Student: The target is Replication factor A protein 3 from Mycenaceae: MSTSTESFSSQRVNSSLLPSYTGKAVRLTCRPLRTSAAGWTVQAPDGGEVTVTLLSDQLSSDSFYEVKGQVVNGTTVKALQVMKLEDTLDMALVNDTINMMHDPRFFNKIFVEE

The starting nanobody, numbered sequentially along its chain, is: QVQLQESGGGLVQAGGSLRLSCAASGRTSSAIMMGWFRQAPGKEREFVAAIFWIFGTTNYADSVKGRFTISRDNAKNTVYLQMNSLKPEDTAVYYCAAKVPISPSKRASYWGQGTQVTVSS

Here is the predicted structure of the unmutated complex.
Amino acid sequence: MSTSTESFSSQRVNSSLLPSYTGKAVRLTCRPLRTSAAGWTVQAPDGGEVTVTLLSDQLSSDSFYEVKGQVVNGTTVKALQVMKLEDTLDMALVNDTINMMHDPRFFNKIFVEE
Amino acid sequence: QVQLQESGGGLVQAGGSLRLSCAASGRTSSAIMMGWFRQAPGKEREFVAAIFWIFGTTNYADSVKGRFTISRDNAKNTVYLQMNSLKPEDTAVYYCAAKVPISPSKRASYWGQGTQVTVSS
Repeated sequence: MSTSTESFSSQRVNSSLLPSYTGKAVRLTCRPLRTSAAGWTVQAPDGGEVTVTLLSDQLSSDSFYEVKGQVVNGTTVKALQVMKLEDTLDMALVNDTINMMHDPRFFNKIFVEE
Repeated sequence: QVQLQESGGGLVQAGGSLRLSCAASGRTSSAIMMGWFRQAPGKEREFVAAIFWIFGTTNYADSVKGRFTISRDNAKNTVYLQMNSLKPEDTAVYYCAAKVPISPSKRASYWGQGTQVTVSS
């Protein structure tokens, strides 16, 4: 993430941001959809589907999670850590927040669009 | 419709501290973010600090890093700006701002009326 004063710490992303983070560690808020031989398919806050590999944990589709992982490409993340979140989560608000955090107009222009 | 009310401004000696508060009322949903801007006479309004509500992530202008701290009290829908080690160049009107969802597809920005901070040498 390059639009703020933040260092190299992991950034929170949605699925549309994944290509911008190829090779980097990110934090992905998600809901598990289904498992496969590759790992878990999860739904990101923007509705996009992401394959999370190296994830052996048994996840519940009734719960939300934050996956810290390394981005392989625009659809695939290798899991490093998984944290269970609250059972209810407003994913639309999460998505809005993520998009705002990545808005290139953030610093001196964040409220210009009145 | 959201109203923001700043308080806590005043006159303070250089090296001193002040704590600004911004109370939100009329808000129908959680803010995406809230923040502080300032405007000195003859200058453009500039960003000071912001907090993103869901994640608690904060951002600061370089000129205030290490001296100012933004925080939130969830129960009071109030945002604070703790200003330490104040300098004369911090003299400005400080404005609270919020970005708030008003519908699934629309977001609105709200501004307070401002509170004066004056730092004497």

Tutor: All structures and binding effects discussed here are predicted by computation, and none is measured.

Student: The first trial is S109V in the binder's CDR3, where the serine rests against target F111. What happens?

Tutor: Predicted binding is about the same. Valine keeps F111 and reaches target E113, while binder M33 loses target M100. The starting design remains the incumbent.

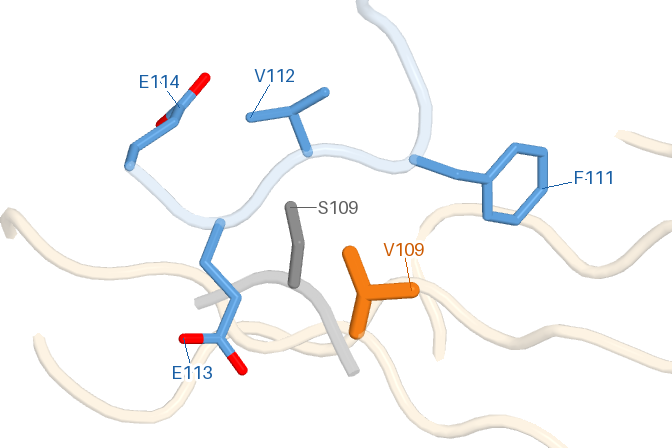
S109V near target F111, V112, E113 and E114, with the old side chain gray, the new one orange and target residues blue. Here and below, any dashes link polar atoms that lie close in one sampled model; a bond that most other predictions lack is treated as absent in the text.

Student: What about F55L in CDR2? That phenylalanine lies against target R12, T97, I98 and M101.

Tutor: Predicted affinity is lower, so F55 stays. The pose shifts, and leucine trades those partners for target V94. A broad aromatic ring probably spans this patch better than a smaller, branched side chain.

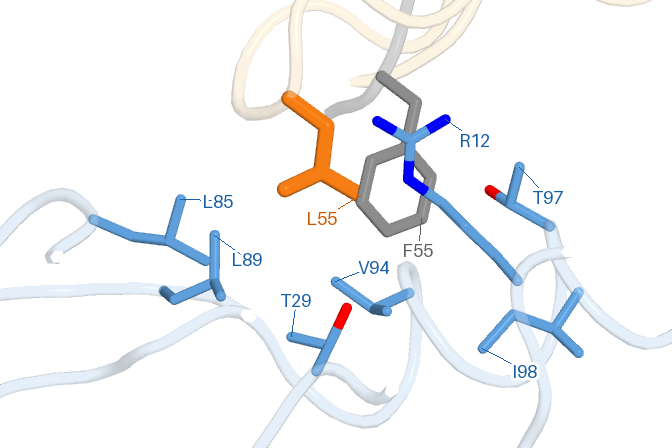
F55L with target R12, V94, T97 and I98.

Student: Next is M33I in CDR1. The methionine touches target M100, F106 and F111.

Tutor: The modelled interface improves, and this becomes the incumbent. Isoleucine sits against target F107 and F111. Binder A50 also gains F107, and binder S109 forms a hydrogen bond to the F111 backbone. The compact hydrophobic side chain may let these target rings settle more snugly.

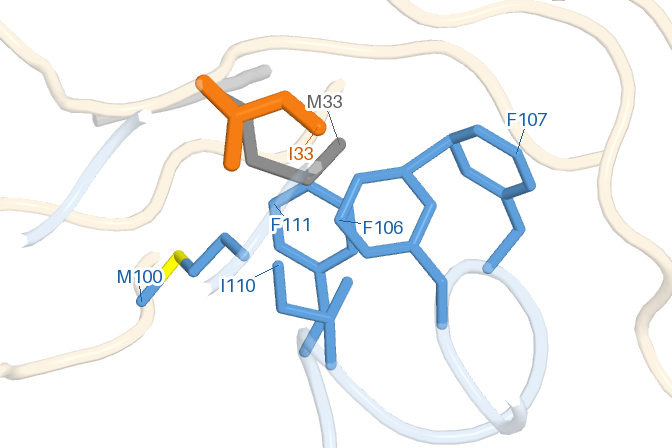
M33I among target M100, F106, F107 and F111.

Student: And T57N, at a CDR2 residue touching target M101?

Tutor: Predicted affinity hardly moves, and the incumbent stands. Asparagine still meets M101, though binder K99 loses target F111. Either small polar residue seems adequate here.

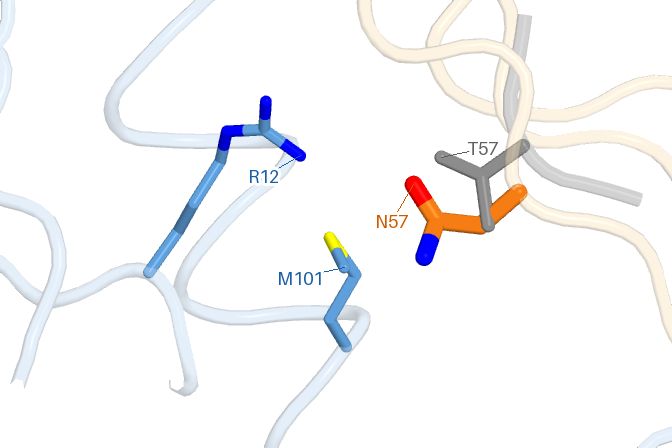
T57N beside target R12 and M101.

Student: Now R107T/S109D in CDR3. Binder R107 forms a salt bridge with target D96, and S109 touches target F111 and bonds to its backbone.

Tutor: Predicted binding is far weaker, and the pair is dropped. The pose shifts, threonine meets target E113, and aspartate finds no stable partner. Binder F47 and A50 lose target F107. Removing the salt bridge and adding negative charge near an acidic tail could both hurt, but their effects are not separated.

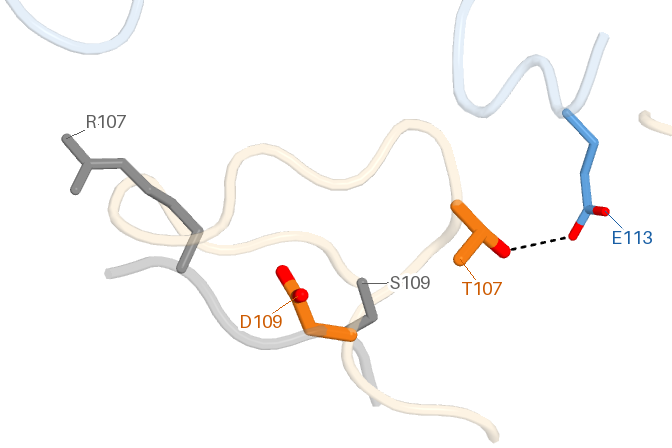
R107T/S109D near target E113, with the old binder laid onto the new pose.

Student: How does F52Y fare? This CDR2 ring contacts target T97, M100 and M101.

Tutor: The modelled interface is no better or worse, so F52 stays. Tyrosine keeps T97 and M101 but loses M100, while binder I54 gains target L89 and T97, and F55 gains V94. Those changes may offset each other.

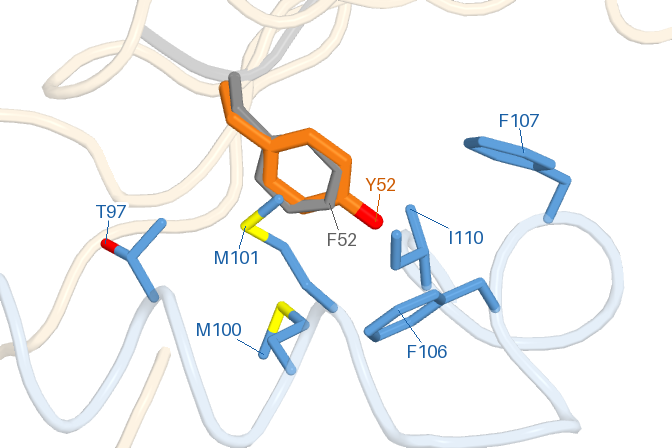
F52Y with target T97, M100 and M101.

Student: Consider S30P/K99Y. In CDR1, S30 grazes target L93. In CDR3, K99 lies against target M100 and F111, bonds to the I110 backbone and forms a salt bridge with E114.

Tutor: The modelled interface deteriorates, and neither substitution is kept. Proline has no lasting contact. Tyrosine touches M100, I110 and F111, but lysine's polar links disappear, as does the hydrogen bond from binder S109. Losing the charged tip is a plausible cause, though proline could also disturb its loop.

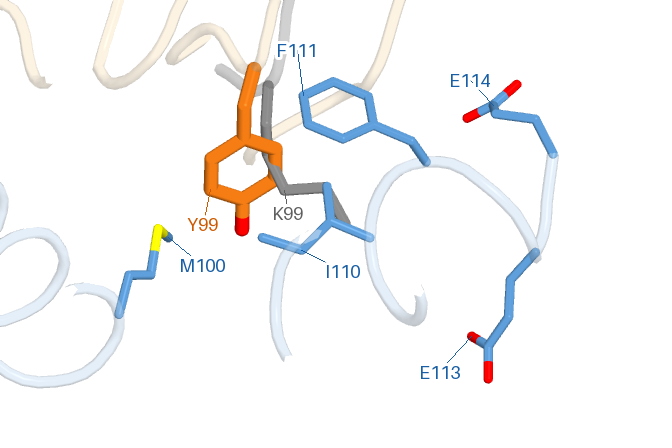
K99Y with target M100, I110, F111 and E114.

Student: What of F55M/S109M? Binder F55 covers target R12, T97, I98 and M101, while S109 holds target F111.

Tutor: Predicted affinity is much lower, and the incumbent stays. No reliable binding arrangement emerges, so there are no contacts to interpret. Losing the ring may contribute, as with F55L, but the methionine at 109 could matter too.

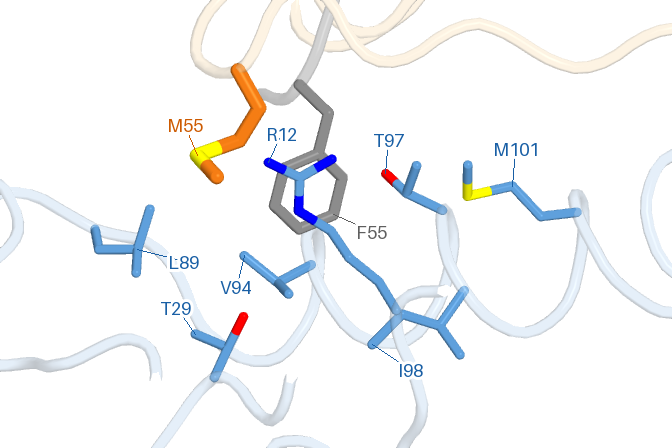
F55M near target R12, T97, I98 and M101.

Student: Then I33V/K99F. Binder I33 touches target F107 and F111, and K99 has its links to target M100, I110, F111 and E114.

Tutor: Here predicted binding is weaker, so both are discarded. Valine retains only F111. Phenylalanine meets M100 and I110 without lysine's polar bonds, and binder S109 moves its hydrogen bond to I110. The shorter valine, the missing charge or both may be responsible.

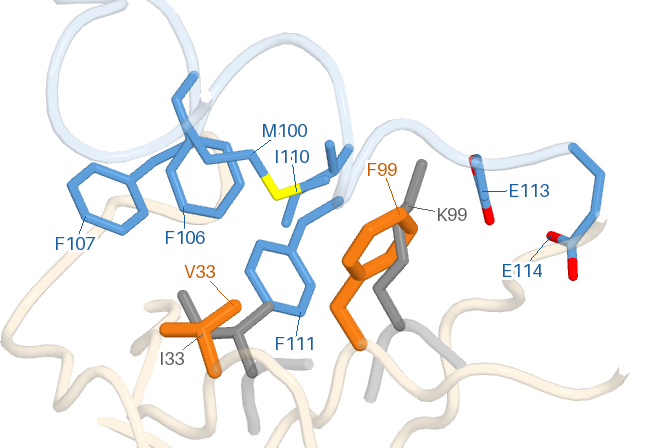
I33V/K99F among target M100, F107, I110, F111 and E114.

Student: What does A50F do in CDR2, where alanine touches target F107?

Tutor: It lowers predicted affinity, and alanine stays. The new ring touches F107, but binder F47 and N59 lose that residue, and S109 loses its hydrogen bond. The extra bulk probably crowds out its neighbours.

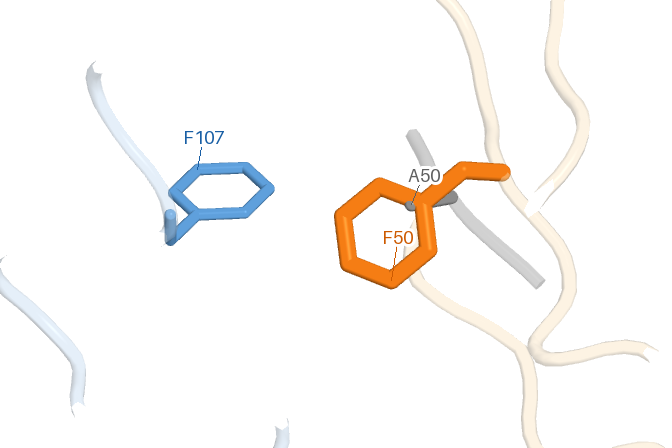
A50F against target F107.

Student: Next comes I33Y/S109G, replacing the isoleucine against target F107 and F111 and the serine bonded to F111.

Tutor: The modelled interface deteriorates sharply, leaving the incumbent in place. Tyrosine meets target M100 and F106 instead, and glycine makes no steady contact. Binder A50 switches from F107 to F106, and K99 loses F111. Tyrosine may be too large for the space, although glycine's flexibility could share the blame.

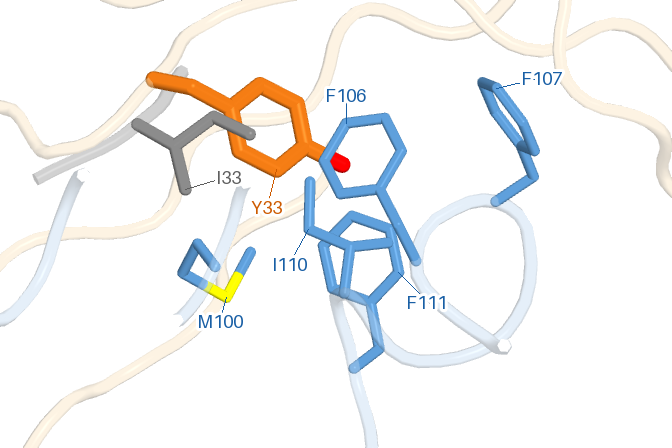
I33Y with target M100, F106, F107 and F111.

Student: And P101R/K106R in CDR3? Binder P101 touches target L93, while K106 has no regular partner.

Tutor: Predicted binding is stronger, and the pair joins M33I in the incumbent. R101 lies along target A92, L93 and D96 and forms a salt bridge with D96, although binder I32 loses D96 and S109 no longer presses against F111. R106 still lacks a steady contact. Arginine's long stem and positive tip suit this partly hydrophobic, partly acidic helix surface, making R101 the likelier contributor, but neither substitution is tested alone.

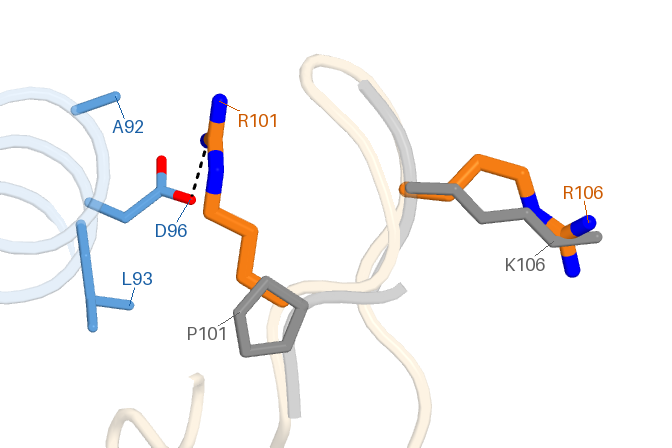
P101R/K106R with target A92, L93 and D96.

Student: What about S109V on this incumbent, where the serine bonds to the backbone of target F111?

Tutor: Predicted affinity is essentially unchanged, so serine stays. Valine gives up that bond but touches target F111, V112 and E113. Binder K99 gains links to target V112 and E114, and R107 makes a backbone hydrogen bond with E114. The serine's bond thus seems replaceable, and added contacts along this tail need not help.

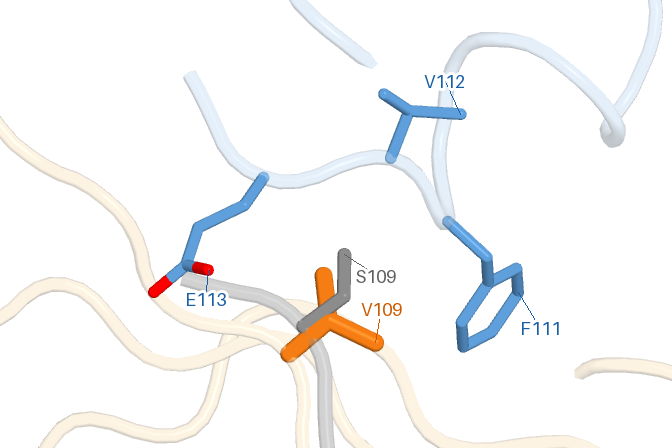
S109V beside target F111, V112 and E113.

Student: Now F52Y/A108T. Binder F52 currently touches target T97, M100, M101 and F107, and A108 in CDR3 has no stable contact.

Tutor: Predicted binding holds level, and the incumbent is retained. Tyrosine keeps the same partners, while threonine just brushes target E113. Again, position 52 appears to accept either ring.

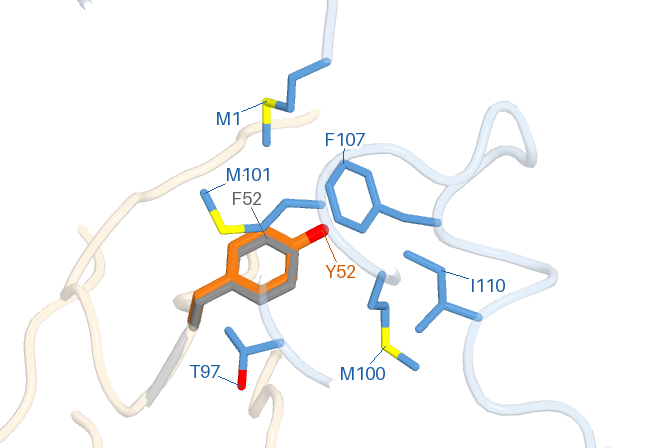
F52Y with target T97, M100, M101 and F107.

Student: How about I32T/F55R? I32 in CDR1 rests on target T97 and M100, and F55 on R12, T97, I98 and M101.

Tutor: Predicted affinity falls steeply, with no dependable pose, and the pair is rejected. Both substitutions put polar groups where hydrophobic ones met the helix, and arginine might also be repelled by target R12. Without a trustworthy structure, those remain guesses.

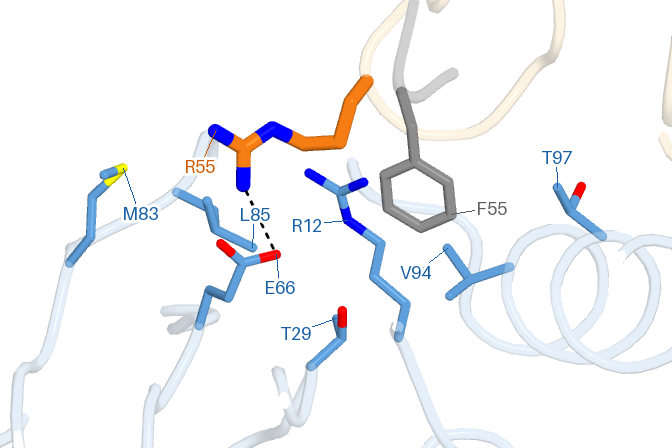
F55R near target R12, V94 and T97.

Student: And S30N/F52L? Binder S30 skims target L93, and F52 spans T97, M100, M101 and F107.

Tutor: Much weaker binding is predicted, so neither is carried forward. Asparagine only grazes target D90 and L93. Leucine keeps T97 and M101 but loses M100 and F107. Binder I33 also loses F107, and T57 loses M101. The missing ring is the likelier cause, given that tyrosine is tolerated, but S30N cannot be excluded.

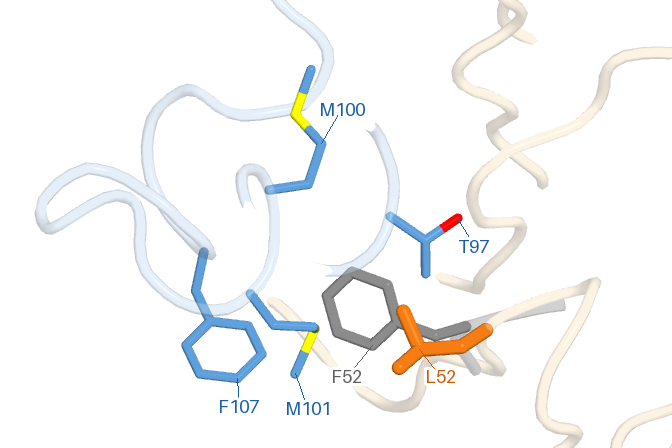
F52L with target T97, M100, M101 and F107.

Student: Which design is best overall?

Tutor: The one carrying M33I/P101R/K106R, with a confidently modelled interface and far stronger predicted binding than the start. Its sequence is: QVQLQESGGGLVQAGGSLRLSCAASGRTSSAIIMGWFRQAPGKEREFVAAIFWIFGTTNYADSVKGRFTISRDNAKNTVYLQMNSLKPEDTAVYYCAAKVRISPSRRASYWGQGTQVTVSS

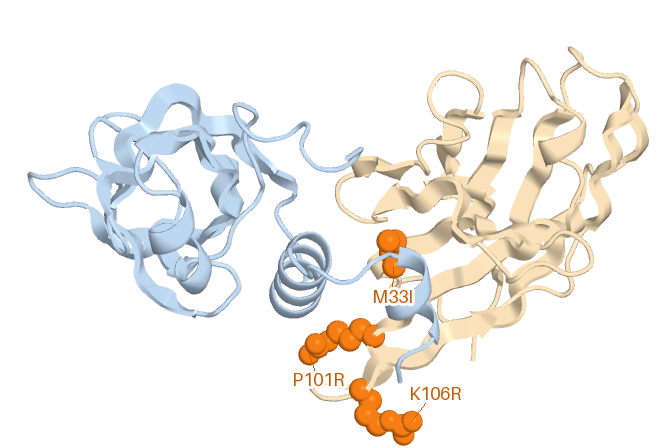
The whole final complex, with the target pale blue, the binder pale orange and side chains that differ from the start as orange spheres.

Student: So what does this target want from a binder?

Tutor: The predictions favor hydrophobic coverage of its helical surface. Binder I32, F52, I54 and F55 cover the stretch from target L93 to M101, with phenylalanine preferred at 55 and either phenylalanine or tyrosine at 52. Target F107 and F111 are met by isoleucine at 33, supported by framework F37, F47 and W111, with a small residue at 50 leaving room.

They also favor positive side chains at the edges: binder R101 and R107 pairing with target D96, and K99 reaching the backbone at target I110 and E113. That evidence comes from paired substitutions, so it is less certain. Position 57 accepts threonine or asparagine, and 109 accepts serine or valine.

The modelled results argue against leucine at 55 and a bulky ring at 50. More tentatively, avoid other nonaromatic residues at 52 or 55, tyrosine or valine at 33, aromatics at 99, and trading the positive charge at 107 for a negative one at 109.